Target, a bacterial DUF861 domain-containing protein: MSASIVRLDGEVEADTSEPAGDRLIAGHPRMEVRNYFADGTQQFFAGRWSATRGKWRIRYTENELCVMTAGRVVLESTTGQRCTFGPGDAFVVPAGFVGTWEVIEDCAKIYAIFESKD

Starting antibody Fv: VH: EVQLVESGGGLVKPGGSLRLSCAASGFTFSDHSMHWVRQTPEKRLEWVATINTDGSRTYFPDSVKGRFTISRDNAKNSLYLQMNSLRAEDTAVYYCARTGVIDNGNWLFALDVWGQGTTVTVSS VL: DIVMTQTPLSLSVTPGQPASISCKSSQRLFLSQGFSFLNWYLQKPGQSPQLLIYFESDRFSGVPDRFSGSGSGTDFTLKISRVEAEDVGVYYCMQNSKYPLTFGGGTKVEIK

Predicted starting complex, target first:
Amino acid sequence: MSASIVRLDGEVEADTSEPAGDRLIAGHPRMEVRNYFADGTQQFFAGRWSATRGKWRIRYTENELCVMTAGRVVLESTTGQRCTFGPGDAFVVPAGFVGTWEVIEDCAKIYAIFESKD
Amino acid sequence: EVQLVESGGGLVKPGGSLRLSCAASGFTFSDHSMHWVRQTPEKRLEWVATINTDGSRTYFPDSVKGRFTISRDNAKNSLYLQMNSLRAEDTAVYYCARTGVIDNGNWLFALDVWGQGTTVTVSS
Amino acid sequence: DIVMTQTPLSLSVTPGQPASISCKSSQRLFLSQGFSFLNWYLQKPGQSPQLLIYFESDRFSGVPDRFSGSGSGTDFTLKISRVEAEDVGVYYCMQNSKYPLTFGGGTKVEIK
């Protein structure tokens, strides 16, 4: 028996949040996550994410492929790398990335995530 | 030496008010988000409030929202918790705690220094 | 709210023996902002809590290497490879991923 194809659309209840106050730099960003797939080992995930304008600190423990579907964002590393992304852009935020995520225009992305166990 | 010292606890009747203070020393107070965490008589730890570095944002669980106010005075290295409309379930040891910082403002997102606590008893 | 469930509630250990403490979250602590904020604290008798582990597995400064943390999905573990008398107290896990910030119910470790 084969596994079924999973679409990243349809009715999934959004998990809503905001950056913890000790990570927040600017604005009142609100985030929504709709996770459509998690593998049996809980290491691979795929879904949709959106956020409103703001800026906050991030630290990645996972590798994340991001494909922007709306808005405009700026990612800046603590080492000074700065990148701006808009609709149609694709990028990877690797595990170990430390920096900031800034939403210039309310944004959305499709994501695929891998997090290594140890 | 990094220290946090709470004061202002005591016995109060239901519906009453108390103001807790936390004096910070040995570090740059304005670089750290600050928190209140309470420990119930059953030894459960409960988060009570958070305030960011400049005091412009505050956060509370629903159980205390609207009754408690958190504030800070960075010039005096002091953190405060105003507790109003106190209830028996607010009886606890109240700790102040800071968010830790590593490597040029990268934060631990963990409470790396705690005070000794101050006891609040709400009883008829 | 994310509920953090610790097991066991108490643990009696002969000195030099290992100990293992489990913490389960009612949901994943993060998705798509690349961070896990699962921390471990020790409260020794008569003291305030002290930080042991942050980010699931990173030892705080001065914490002996006999302490180790790990996690997978919603399941997190603190291990003490050889329990010493100074390790007696109550251990708490905590998530700092979503408001409200929540702690586990605690695990008391005693020397037998």

The site spans several target strands and a loop carrying D22 and R23. VH CDR-H3 meets that loop and R57, VL CDR-L2 lies against R59, and VL CDR-L1 reaches F45, W49, W56 and Y111. Binder residues carry a VH or VL label and are numbered sequentially along each chain; unlabelled residues are the target's. All structures and outcomes here are computed, not measured in an assay. Each variant is compared with the reference, the best design so far.

VL F35D is expected to enhance affinity and is carried forward. The phenylalanine rests on R23, whereas the aspartate lies against R59 and hydrogen-bonds to its backbone. An acid plausibly suits this arginine-rich patch.

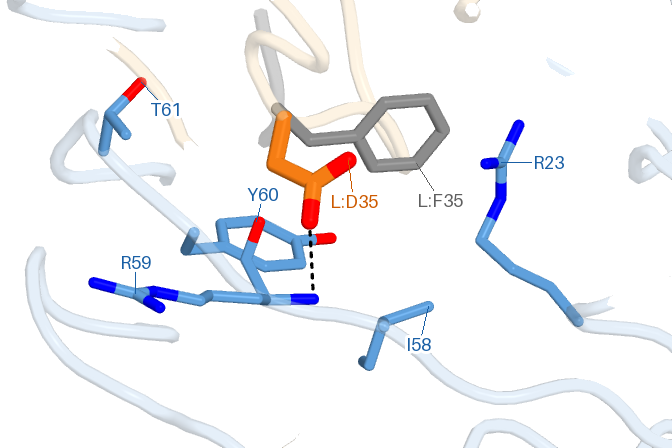
VL F35D, with the old side chain gray, the new one orange, and target R23, R59 and T61 among the blue residues. The close-ups each come from a single predicted structure, whose polar contacts are dashed; the description keeps to bonds found in a majority of the models.

VL S32N leaves predicted affinity about the same, so the reference stays. Asparagine keeps serine's hydrogen bonds to E62, E64 and K109. It also reaches I113, while VL Q33 loses M31, apparently an even trade.

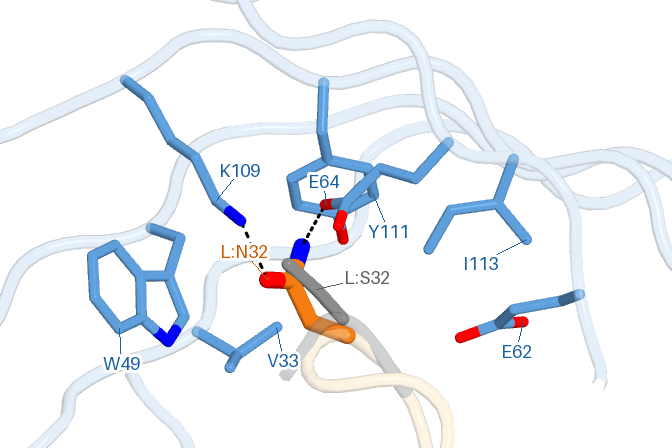
VL S32N beside E62, E64, K109 and I113.

With VH T53K and VL F37Y, the modelled interaction gets much stronger, and both are kept. Neither residue at VH 53 has a stable target contact, and either ring at VL 37 sits against R23. The contacts do not explain the gain, and neither mutation can be credited alone.

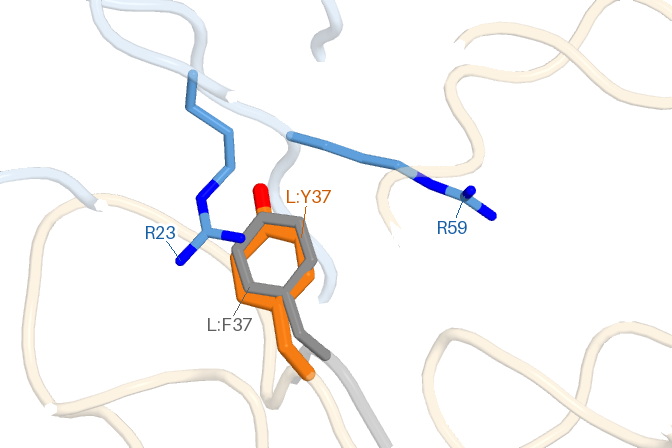
VL F37Y beside R23 and R59.

VH R57L/Y59T is expected to reduce affinity sharply. Leucine still touches L24 but gives up arginine's hydrogen bonds to H28 and the G27 backbone, while threonine loses tyrosine's contact with G21. Shortening both side chains may loosen this edge of the interface.

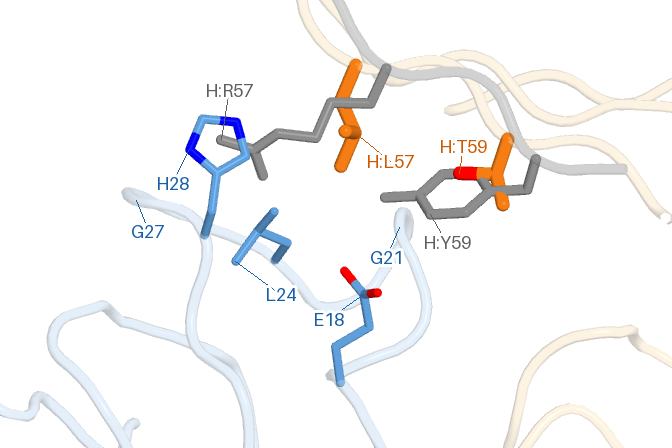
VH R57L/Y59T near G21, L24, G27 and H28.

VL F30S is predicted to be helpful and joins the reference. The phenylalanine has no lasting contact in this background, and serine only grazes E62. Removing an unused hydrophobic ring beside a charged surface may account for the benefit.

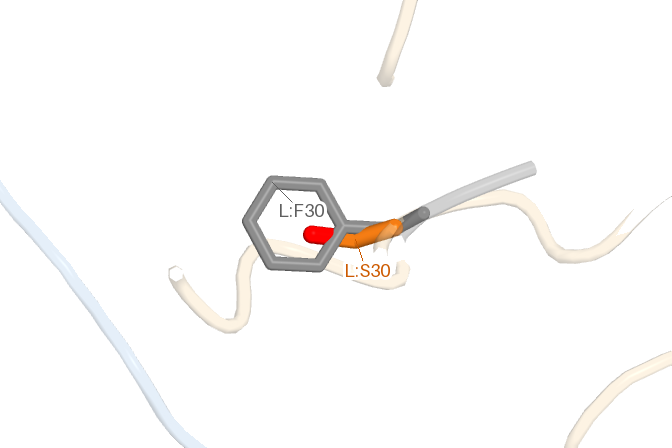
VL F30S, with no target residue close enough to draw.

VH T99E is predicted to be harmless but brings no gain and is set aside. Threonine hydrogen-bonds to D22; glutamate bonds to its backbone and touches G21, and VH S33 also gains bonds to D22. Repulsion between the neighbouring acids may cancel these additions.

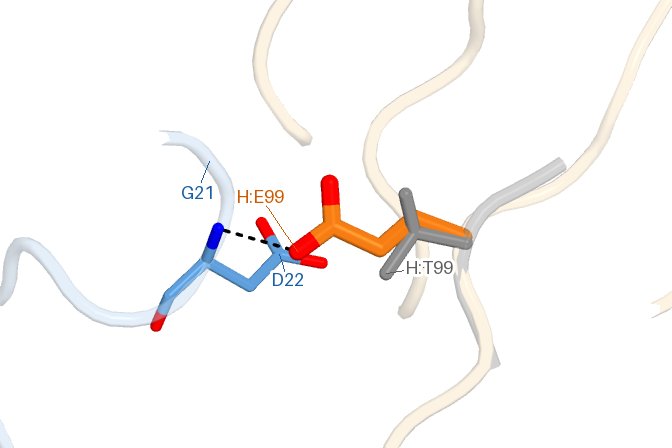
VH T99E beside G21 and D22.

VH W107D with VL S36D/Y37D makes the modelled interaction much weaker. Salt bridges form from VH D107 to R57 and from VL D37 to R23, but tryptophan's packing across R57, T78, V98 and G99 disappears. VL D36, replacing a serine that skims T61, sits near the like charge of E115. The ion pairs seem unable to repay those costs.

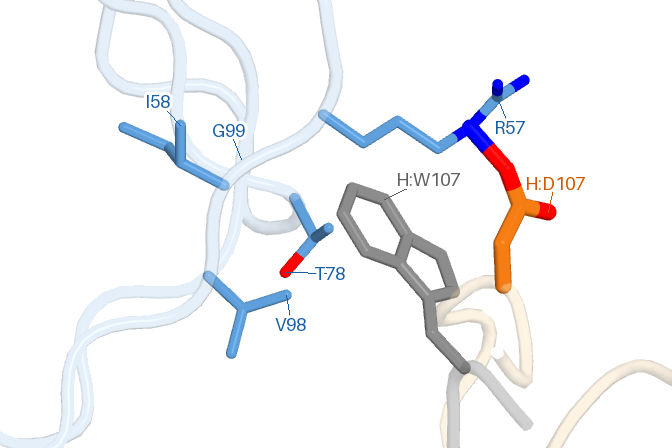
VH W107D against R57, T78, V98 and G99.

VL S32Y/F35W relative to the starting sequence, or VL S32Y/D35W on the reference, is predicted to be very harmful. Tyrosine turns toward D15 and S17, abandoning serine's bonds to E62, E64 and K109. Tryptophan lies on I58 and R59 but loses aspartate's salt bridge to R23 and bonds to the R59 backbone. Bulk appears a poor substitute for this combined polar network.

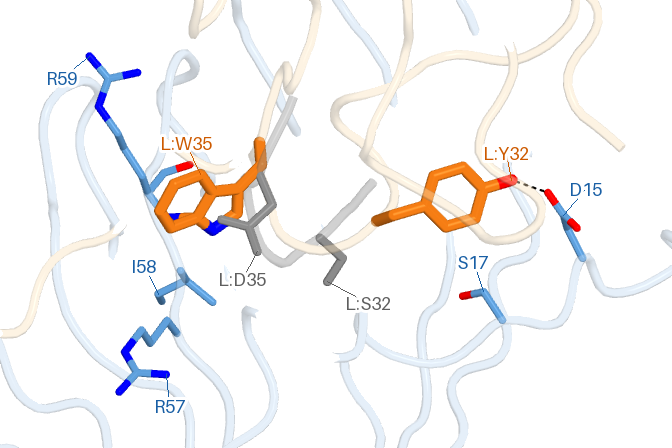
VL S32Y/D35W near D15, S17, I58 and R59, with the old binder laid onto the new pose.

VH F109R is expected to reduce affinity greatly. Arginine touches D22, R23 and R57 just as phenylalanine does, but brings positive charge close to both target arginines, a likely source of repulsion. VH T99 also loses its hydrogen bond to D22.

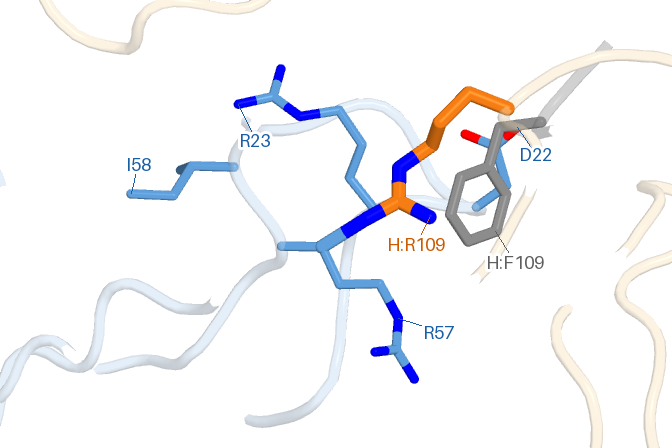
VH F109R among D22, R23 and R57.

The modelled interaction gets weaker with VL S32M/G34A/N96Q. Methionine exchanges serine's hydrogen bonds for contact with V33, and alanine loses glycine's light touch on R59, Y60 and E62. Glutamine adds a bond to D22, but the salt bridge from VL D35 to R23 goes. No single mutation can be blamed.

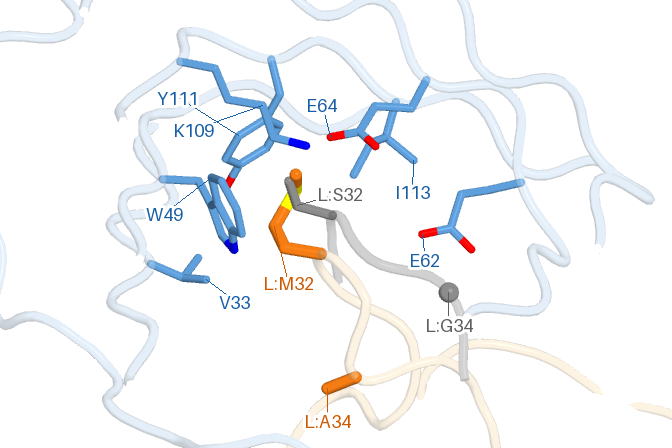
VL S32M/G34A near V33, E62, E64 and K109.

VL F55V is predicted to do substantial harm. Phenylalanine covers R59 and T61, while valine reaches only R59, and VL D35 loses its salt bridge to R23. New backbone bonds from VL G34 do not compensate, suggesting that the ring's breadth matters.

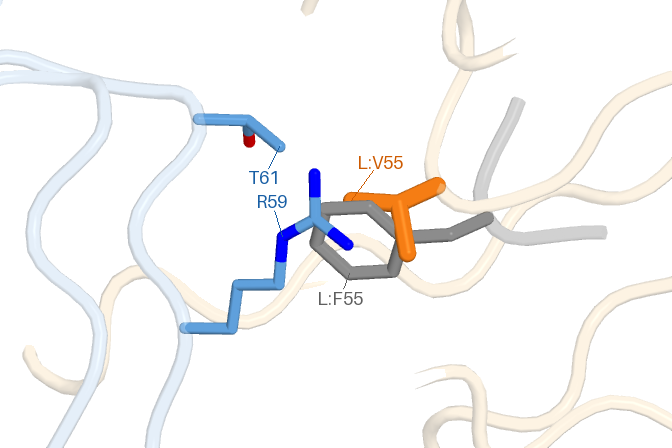
VL F55V beside R59 and T61.

VH R57L/T99E with VL E56I is expected to enhance affinity and becomes the reference. VH L57 touches H28 without arginine's hydrogen bonds, and VH E99 again bonds to the D22 backbone. VL I56 only brushes T61 but removes a negative charge near E115. That relief is a plausible cause, since VH T99E alone is neutral, but no variant isolates it.

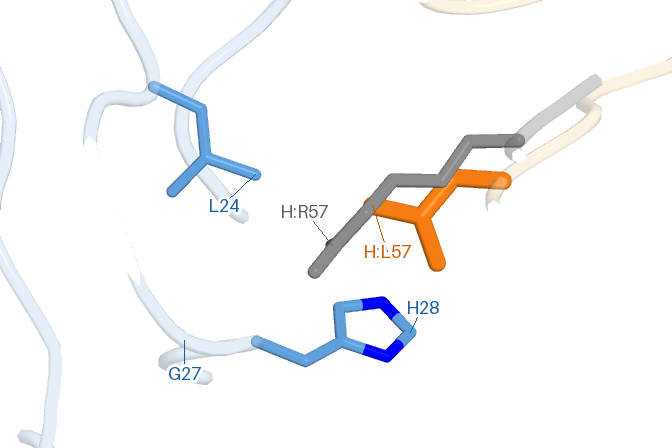
VH R57L near L24, G27 and H28.

VL Y37P/S97H weakens the modelled interaction. Proline still touches R23, and histidine, like serine, only skims the loop around A20. Elsewhere, VL R28 loses its salt bridge to E62 and VL L31 loses I113, so CDR-L1 may be shifting.

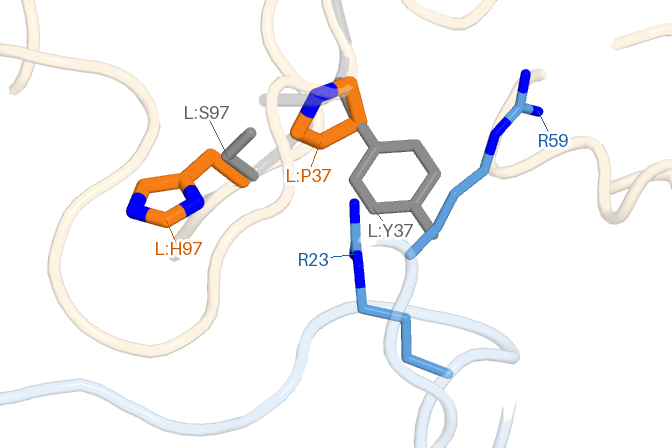
VL Y37P/S97H near R23 and R59.

VL S32Y alone is predicted to be harmless, leaving the reference unchanged. Tyrosine replaces serine's network with hydrogen bonds to D15 and, through its backbone, W49. This points toward VL D35W as the costly half of the earlier pair, although the background differs.

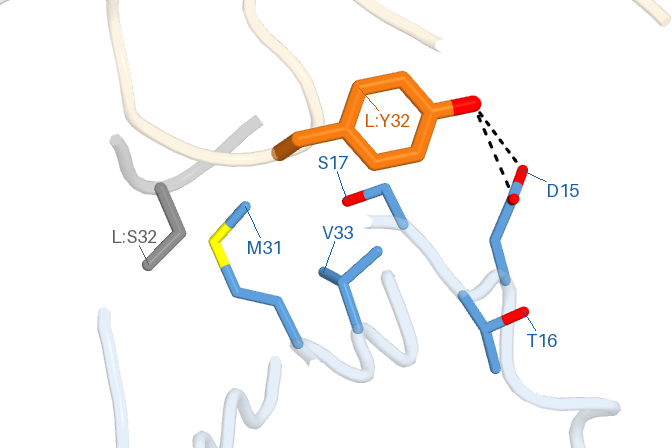
VL S32Y near D15, S17 and V33, with the old binder laid onto the new pose.

VL S30F/N96D is expected to reduce affinity. Aspartate keeps asparagine's backbone bond to R23 and adds a salt bridge, while neither residue at VL 30 holds a contact. VL R28 loses E62 and VL Q33 loses packing against W56. The returning phenylalanine may contribute, given the earlier benefit of removing it.

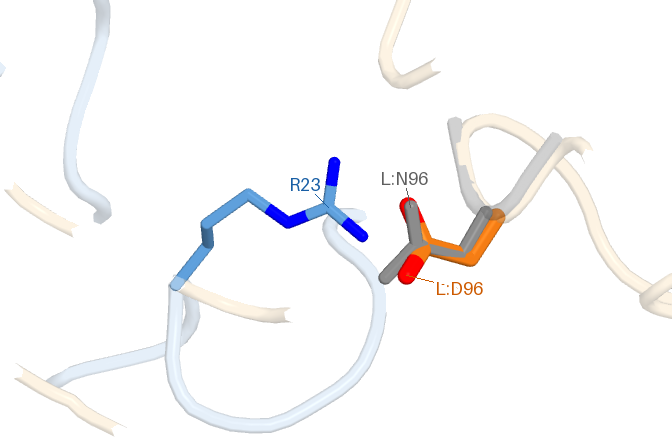
VL N96D beside R23.

VH L57H with VL Y37F/F55Y is predicted to be harmful. Histidine adds a hydrogen bond to H28, VL Y55 adds one to the R59 backbone, and VL F37 stays on R23. Although VH Y59 loses its bond to E18, the contacts offer no clear explanation.

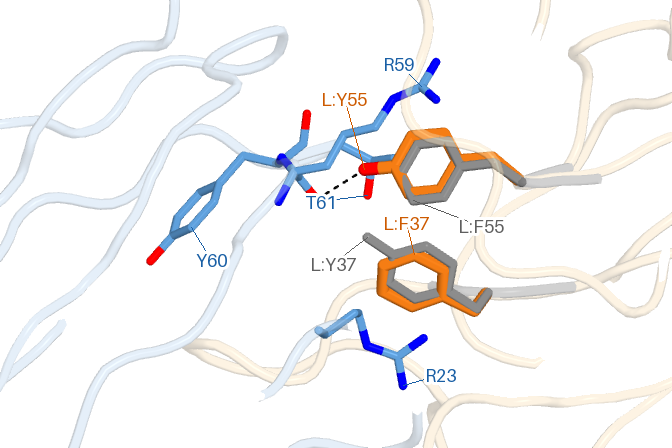
VL Y37F/F55Y near R23, R59 and T61.

VL S32G leaves the modelled interaction about as strong and is not kept. Serine's side-chain bonds to E64 and K109 give way to backbone bonds with W49 and K109, and VL Q27 gains a bond to D15, which may compensate.

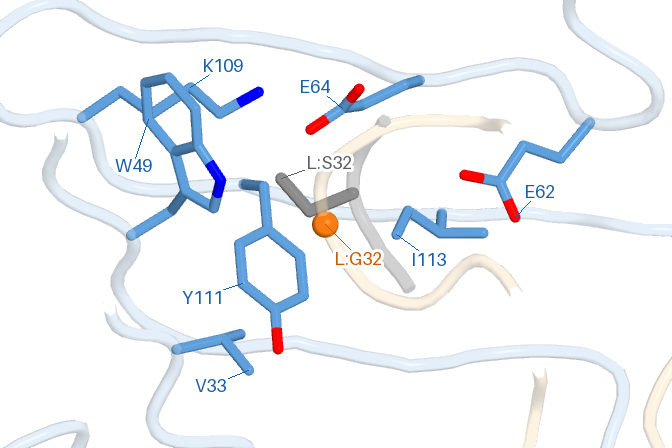
VL S32G near W49, E64 and K109.

The best design overall carries VH T53K/R57L/T99E and VL F30S/F35D/F37Y/E56I. Its interface is modelled with confidence, and its predicted interaction is much stronger than that of the start.

Its sequence: VH: EVQLVESGGGLVKPGGSLRLSCAASGFTFSDHSMHWVRQTPEKRLEWVATINKDGSLTYFPDSVKGRFTISRDNAKNSLYLQMNSLRAEDTAVYYCAREGVIDNGNWLFALDVWGQGTTVTVSS VL: DIVMTQTPLSLSVTPGQPASISCKSSQRLSLSQGDSYLNWYLQKPGQSPQLLIYFISDRFSGVPDRFSGSGSGTDFTLKISRVEAEDVGVYYCMQNSKYPLTFGGGTKVEIK

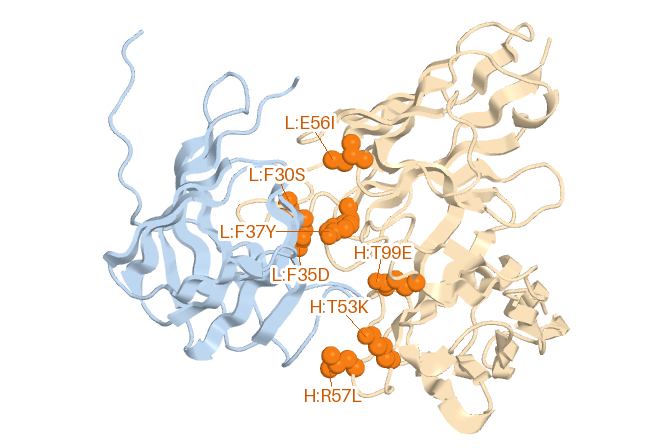
The final complex, with the target pale blue, the binder pale orange and side chains that differ from the start as orange spheres.

The predictions favor aromatic side chains against the target's arginines: VH F109 on R23 and R57, VL F55 on R59 and T61, and, judging from combined mutations, VH W107 by R57 and VL Y37 on R23. They also favor aspartate at VL 35 and serine over phenylalanine at VL 30. VL R28, L31 and Q33, never varied, supply salt bridges to E62 and E115 and packing on the target's aromatic residues. VL 32 is tolerant despite its hydrogen bonds, accepting asparagine, tyrosine or glycine.

The predictions argue against positive charge at VH 109, shrinking VL F55 to valine, and probably acids near E115, as at VL 36 and VL 56. An extra salt bridge or hydrogen bond is no assurance of higher predicted affinity, especially when aromatic packing is given up for it.